The target is a GFA family protein from Phenylobacterium sp., possibly a single domain of it. Its binding site spans strands, short helical segments and loops, and mixes aromatic and aliphatic side chains with charged ones.

Target sequence: MKKTYHGSCHCQAVAFEVDLDLQAGTSKCDCSFCTKNRYWKAFAQAKDVRVLQGQDQLTDYQWGPKHLHLWFCKHCGARPYGTGELEELGGAFYAINLACLDDLAPEEWVAAPVFVMDGRHGEYEREADVRGHL

Starting nanobody sequence: DVQLVESGGGLVQPGGSLRLSCAASGDSISRYSMGWYRQAPGKQRELVATISTRGSTNYADSVKGRFTISRDNAKNTVYLQMNSLRPEDTAVYYCNAHKGYLFIVLENYWGQGTLVTVSS

Predicted structure:
């Protein structure tokens, strides 16, 4: 069942709400981006996200084929979410950084199912063998 | 949406075998990576086995050589054949269907779980 969470960057210039069911699942990845950024994320459709302020305070990072917008706050560097677009999802979606959810209790967070993707080898349907460092 | 229902759990002696089934409805499993995960009391849910949309399999080290995941897309069902069972295999076993995009899980569905108990 979805629950509303409130999120922000560290300096509060960016604020948003999101409806998530964390029991539906979360993900980590051992690719270089997710490893360097400690990016533990949950997917949300755009209809479940409300950006309350500060979208204009985010810097857009993209690389490779540039399919994703990996936003970070230009002031404090925190990464509240990434965005992308897929026609099969009705358009835009968000990858929410769970570390930026202010009202996510630690007990609630650690209880959520986690898929740890083998992004070092580009194997999206395979889980990483070594994951304790993520 | 996909609904998943596990069956086949039960009590078994060490060295025995069980076959778990996961019946899917609401959508074809051909669109999803399928998997089995397990959770023992007081522990985190952990990977057991996955099978990709193209049939490629991935197993946790603790079950390699003993467990076999398979999918029958025509019957919309995924199986876990568990052989040479050990007491440490005791857990609730969950079926999973998921679909991703790069490092993001876009769709993710879980069954209710089926209890497997391995004891003398």
């Amino acid at each position: 069942m979805k629950k509303t969470y409130h999120g922000s960057c560290h300096c509060q210039a960016v604020a948003f709400e999101v409806d998530l069911d964390l029991q539906a699942g979360t993900s980590k990845c051992d690719c270089s981006f997710c490893t360097k950024n400690r990016y533990w994320k949950a997917f949300a459709q755009a209809k479940d996200v409300r950006v309350l302020q500060g979208q204009d305070q985010l810097t857009d990072y993209q690389w490779g084929p540039k399919h994703l917008h990996l936003w970070f706050c230009k002031h404090c560097g925190a990464r509240p979410y990434g965005t992308g677009e897929l026609e099969e999802l009705g358009g835009a979606f968000y990858a929410i950084n769970l570390a930026c959810l202010d009202d996510l209790a630690p007990e609630e967070w650690v209880a959520a199912p986690v898929f740890v993707m083998d992004g070092r080898h580009g194997e999206y349907e395979r889980e990483a063998d070594v994951r304790g460092h993520l | 949406d996909v609904q998943l229902v596990e069956s086949g759990g039960g009590l078994v002696q060490p060295g025995g075998s069980l076959r778990l089934s996961c019946a899917a409805s609401g959508d074809s499993i051909s669109r999803y990576s399928m998997g089995w995960y397990r959770q023992a009391p007081g522990k985190q849910r952990e990977l057991v086995a996955t099978i990709s949309t193209r049939g490629s399999t991935n197993y946790a080290d603790s079950v390699k050589g003993r467990f076999t995941i398979s999918r029958d897309n025509a019957k919309n069902t995924v199986y876990l054949q568990m052989n040479s069972l050990r007491p440490e295999d005791t857990a609730v076993y969950y079926c999973n269907a998921h679909k991703g995009y790069l490092f993001i899980v876009l769709e993710n569905y879980w069954g209710q779980g089926t209890l497997v108990t391995v004891s003398s």

All structures and outcomes here are computed rather than measured, so real binding may differ. Residues are numbered sequentially along each chain, not by an antibody scheme. Each round changes the binder and is compared with the parent sequence, the best design so far, which is replaced only when a round improves on it.

## Round 1: S52K

S52, in CDR2, rests against target E125. Could S52K boost predicted binding?

Result: No, predicted binding falls sharply. The lysine's contacts cannot be read, because the model no longer places the binder reliably. Its charge looks suited to a glutamate, but it may be too long for this spot.

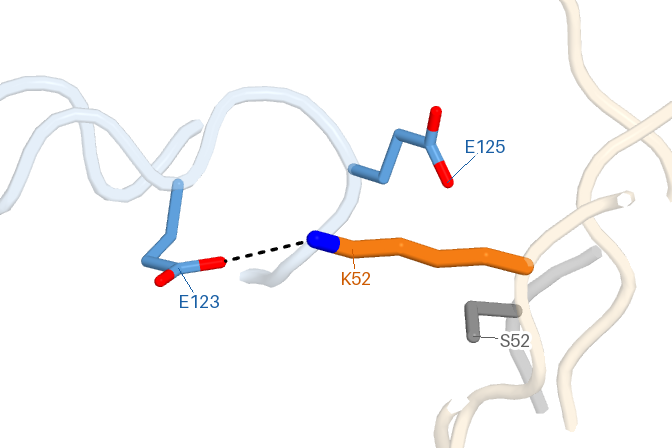
S52K beside target E123 and E125, with the old side chain gray, the new one orange and target residues blue. Only one of the repeated predictions is pictured each time, with dashes for its possible hydrogen bonds; the discussion ignores those that don't recur across predictions.

## Round 2: N96L

N96, at the base of CDR3, touches target F115. Does N96L cost us any predicted binding?

Result: Yes, a large loss is predicted, and the binder's placement becomes uncertain. Leucine seems a natural partner for an aromatic ring, but this position may need a polar side chain.

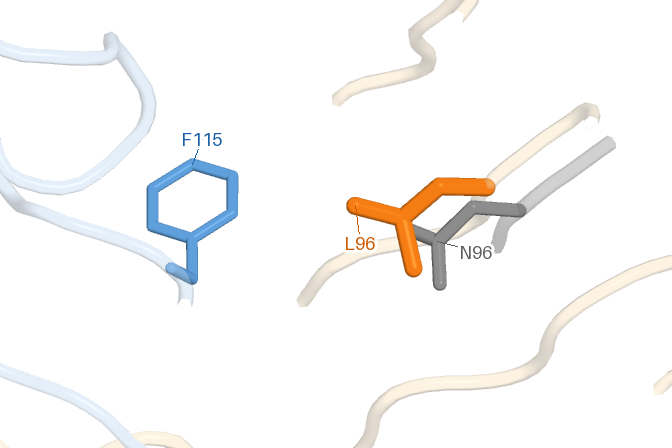
N96L beside target F115.

## Round 3: S33Q

S33, in CDR1, hydrogen bonds to target E125. Quick check on S33Q: gain, loss, or wash?

Result: A predicted loss. Glutamine lies against target E125 and bonds to the R126 backbone. Binder N58 gains a bond to target D129, while binder Y101 leaves target F93. The longer side chain may shift how the binder sits.

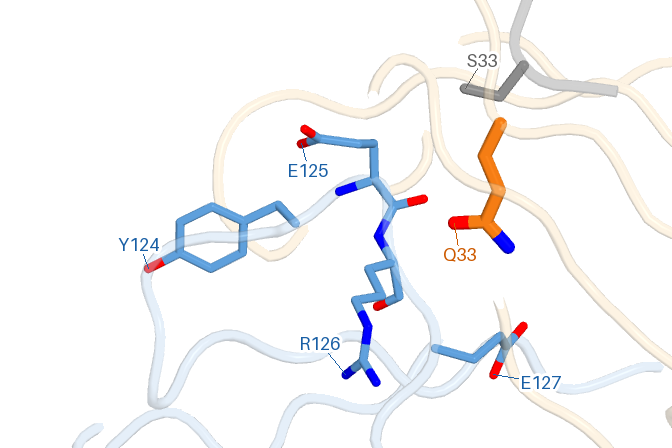
S33Q with target Y124, E125, R126 and E127.

## Round 4: S52D

Binder S52 offers target E125 a small, neutral neighbor. Could S52D strengthen modelled binding?

Result: No, binding is expected to weaken. Aspartate still touches target E125, so like charges may repel. Since lysine also does poorly, size probably matters as well as charge.

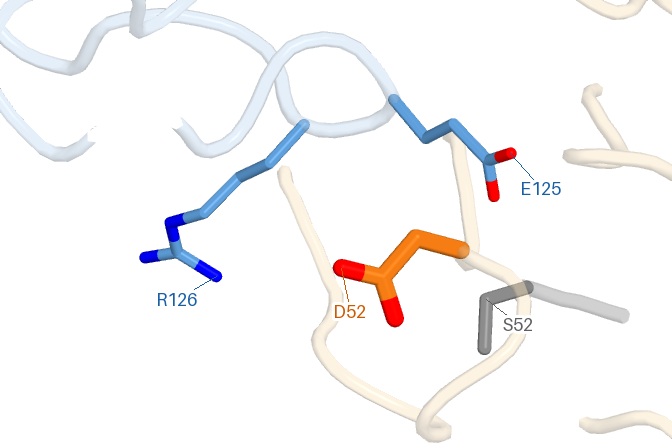
S52D near target E125 and R126.

## Round 5: S52R + N108Y

Binder S52 meets target E125, while N108 in CDR3 touches target A24 and F115 and bonds to the A24 backbone. Does S52R + N108Y carry a predicted cost?

Result: Yes, modelled binding drops steeply, leaving no dependable picture of the contacts. Arginine fits the pattern of larger, charged residues doing poorly at position 52, but the tyrosine's share is unknown.

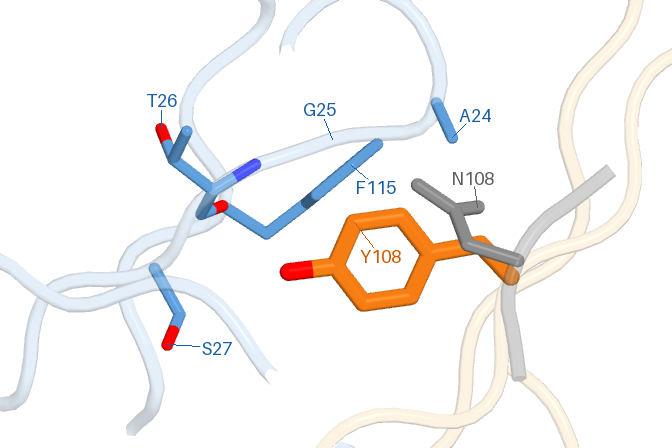
N108Y with target A24, G25, T26, S27 and F115.

## Round 6: L102W + L106W

In CDR3, L102 contacts target L68 and Y124, and L106 contacts target F43 and L89. Is L102W + L106W a gain, a loss, or a wash?

Result: A computed loss, with the binding geometry unresolved. Both positions stay hydrophobic, so one or both tryptophans may simply be too bulky.

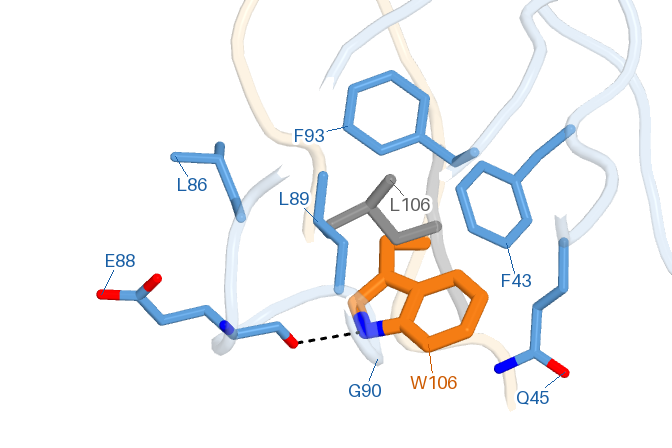
L106W among target F43, L86, L89 and F93.

## Round 7: I104D + L106W

Binder I104 nestles among target F43, L68, F93 and A95, and binder L106 meets target F43 and L89. Could I104D + L106W raise predicted affinity?

Result: No, predicted affinity is far lower, and no trustworthy arrangement emerges. Burying a charge among hydrophobic residues is usually costly, although the tryptophan may contribute too.

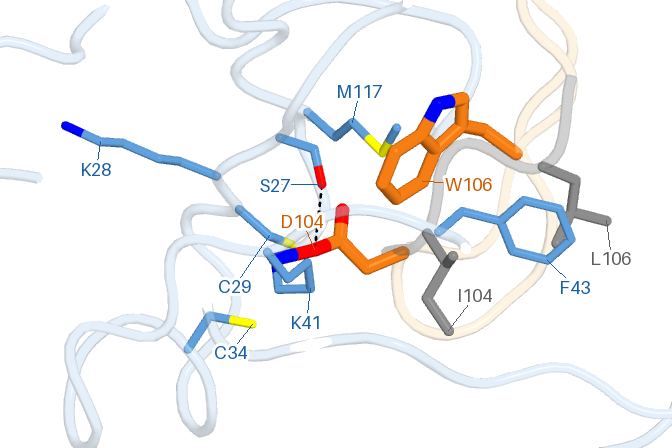
I104D + L106W with target S27, C29, K41, F43 and M117.

## Round 8: Y101F + L106Q

Y101 in CDR3 hydrogen bonds to target H67 and touches target L68, L86 and F93. Binder L106 leans on target F43 and L89. Does Y101F + L106Q cost us anything in the prediction?

Result: Yes, much of the predicted binding is lost, and the new contacts are unclear. The pair removes a bonding hydroxyl and puts a polar amide by a hydrophobic patch. This round alone cannot separate the two effects.

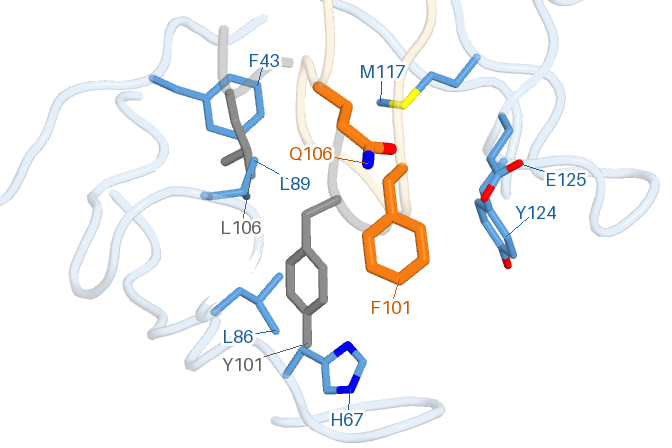
Y101F + L106Q with target F43, H67, L86 and L89.

## Round 9: N58Y

N58, in CDR2, touches target R126 and bonds to the backbone of target E127. Quick check on N58Y: gain, loss, or wash?

Result: A predicted gain. Tyrosine lies against target E127 and R131 and hydrogen bonds to R131, while binder T53 adds contact with target E125. The ring's longer reach probably outweighs the lost backbone bond. N58Y joins the parent sequence.

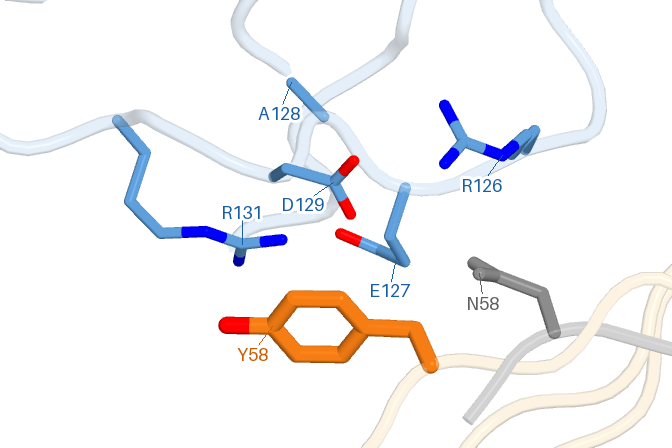
N58Y with target R126, E127, A128, D129 and R131.

## Round 10: S33A + E107G

Binder S33 now bonds to the backbone of target E125, and E107 in CDR3 has no steady partner on the target. Could S33A + E107G boost computed binding?

Result: No, computed binding is much weaker. Alanine touches target E125 without the bond, and glycine makes no lasting contact. Binder F103 picks up target C31 and W63 but loses its backbone bond to target S27. The missing serine hydroxyl, a floppier CDR3, or both could be responsible.

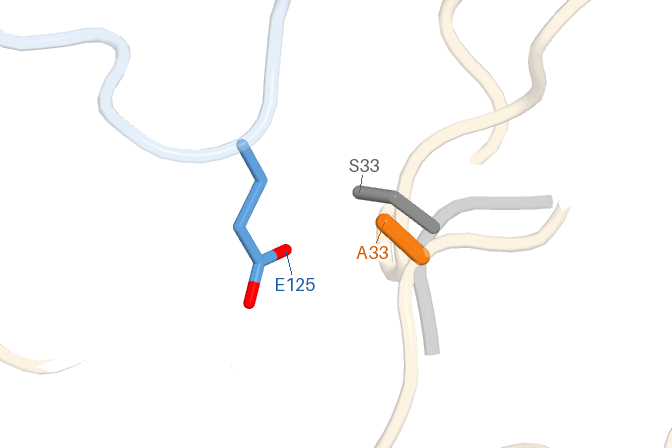
S33A beside target E125.

## Round 11: Y101F + L106M

Binder Y101 bonds to target H67 and contacts target L68, L86 and F93, while binder L106 meets target F43, L89 and F93. Does Y101F + L106M cost any modelled binding?

Result: No cost; predicted binding roughly holds. Phenylalanine gives up the H67 bond and the F93 contact, while methionine keeps leucine's partners and adds target L86. This suggests glutamine was the main problem in round 8, though the parent sequence differed then. Neither change is kept.

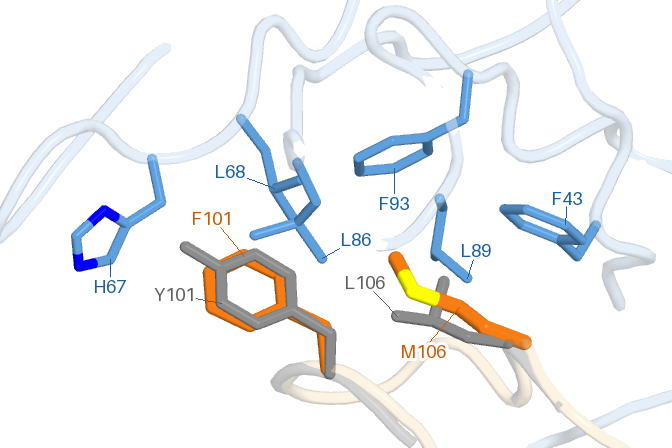
Y101F + L106M among target F43, H67, L68, L86, L89 and F93.

## Round 12: T53S + G100V

T53 in CDR2 touches and hydrogen bonds to target E125, while G100 in CDR3 has no consistent target contact. Is T53S + G100V a gain, a loss, or a wash?

Result: A modelled gain. Serine bonds to target E125 through both backbone and side chain, and valine reaches target M117, Y124 and E125. Filling empty space and refining a polar contact could each help, despite a few contacts lost elsewhere. Both changes enter the parent sequence.

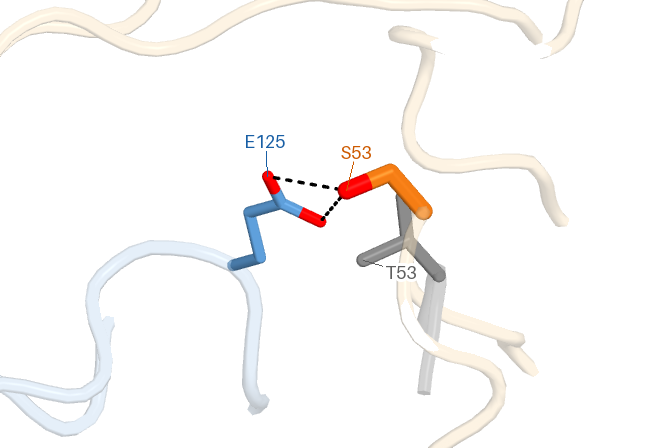
T53S beside target E125.

## Round 13: S56Q

S56, in CDR2, touches and hydrogen bonds to target R126. Could S56Q improve predicted affinity?

Result: No, binding is expected to stay about level. Glutamine only grazes target E123 and R126, which suggests the serine's bond is dispensable. The parent sequence keeps S56.

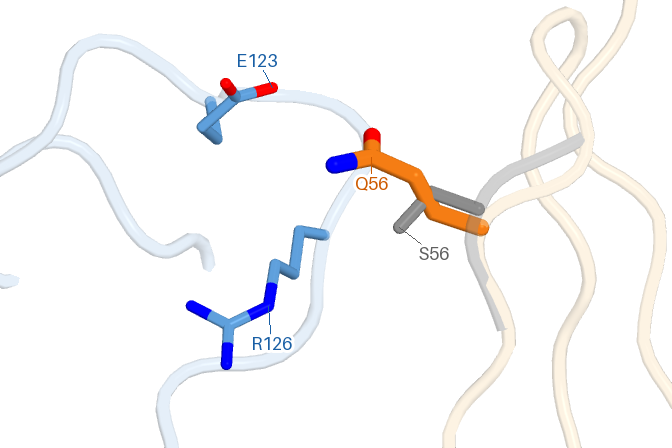
S56Q near target E123 and R126.

## Round 14: N96Q

Binder N96 sits against target F115. Does N96Q cost us any computed binding?

Result: No, computed binding is about the same, and the change is not kept. Glutamine makes no steady target contact, and binder F103 stops resting on target K41. Set beside leucine's large predicted loss, this suggests polarity matters more here than touching F115.

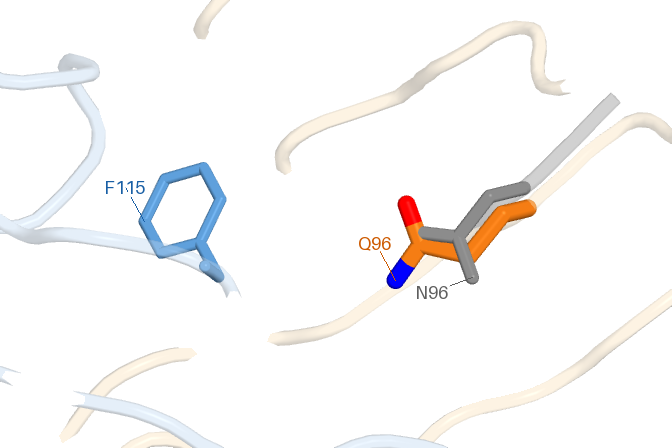
N96Q beside target F115.

## Round 15: E107W

In the current parent sequence, E107 touches target F43 and hydrogen bonds to target Q45. Quick check on E107W: gain, loss, or wash?

Result: A predicted loss. Tryptophan contacts target E88 and L89 instead. Binder I104 gains contact with target F43, but binder S56 loses its bond to target R126. The new contacts apparently do not repay the lost polar ones.

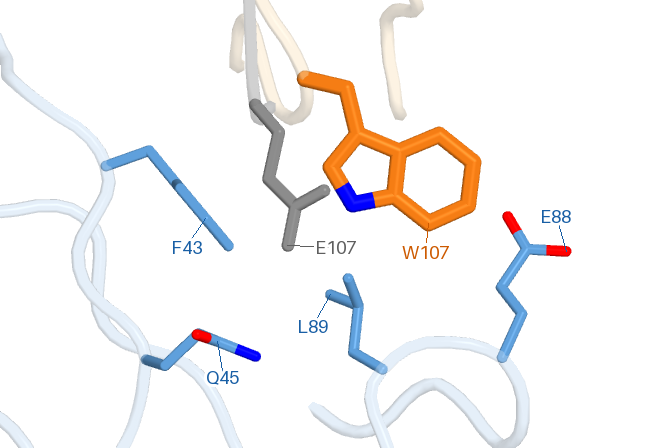
E107W with target F43, Q45, E88 and L89.

## Round 16: S56H + L106I

Binder S56 bonds to target R126, and binder L106 now touches target F43 and L86. Could S56H + L106I boost predicted binding?

Result: Yes, binding is predicted to improve. Histidine rests against target R126, and isoleucine against target F43 and L89. Binder T50, Y58 and I104 gain contacts, while binder S33 and F103 shed some. Either change might improve the fit, and both are carried forward.

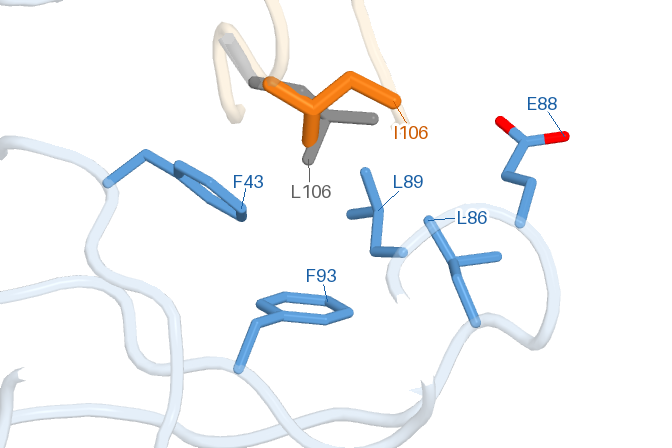
L106I among target F43, L86, E88, L89 and F93.

## The resulting design

The best design carries T53S + S56H + N58Y + G100V + L106I. It is predicted to bind far better than the starting nanobody, and its interface is modelled with confidence.

Final sequence: DVQLVESGGGLVQPGGSLRLSCAASGDSISRYSMGWYRQAPGKQRELVATISSRGHTYYADSVKGRFTISRDNAKNTVYLQMNSLRPEDTAVYYCNAHKVYLFIVIENYWGQGTLVTVSS

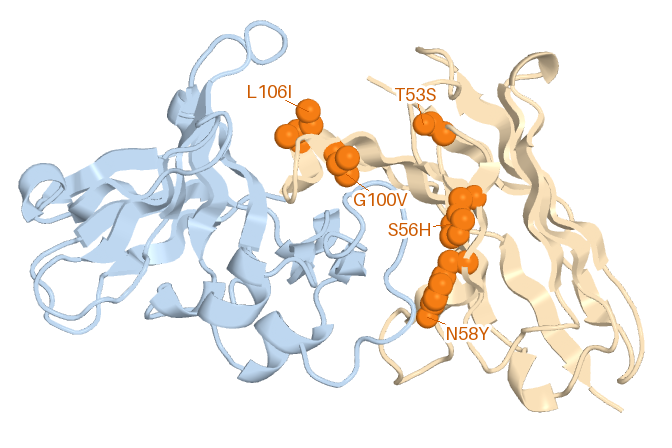
The whole final complex, with the target pale blue, the binder pale orange and side chains that differ from the start as orange spheres.

## What this target wants

The predictions favor a hydrophobic CDR3. Binder F103 sits among target C29, F33, C34, Y39, L68 and L70, while binder Y101, I104 and I106 cover the patch around target F43, L86, L89 and F93. Binder V100 and V105 meet target M117, and binder N108 and W110 bond to the backbone of target A24. Several of these positions are never varied, so their roles rest on contacts alone. Position 106 appears to suit a medium-sized hydrophobic side chain.

Along the target's charged loop, the predictions favor serines at binder positions 33, 52 and 53 around target E125, and tyrosine at 58 reaching target R131. Binder position 56 is more tolerant, 96 does best with an amide, and 107 with its glutamate.

They disfavor larger, charged residues at 52, glutamine at 33, leucine at 96 and tryptophan at 107. Paired changes also warn, less directly, against charge at 104, tryptophan at 102 or 106, and glutamine at 106.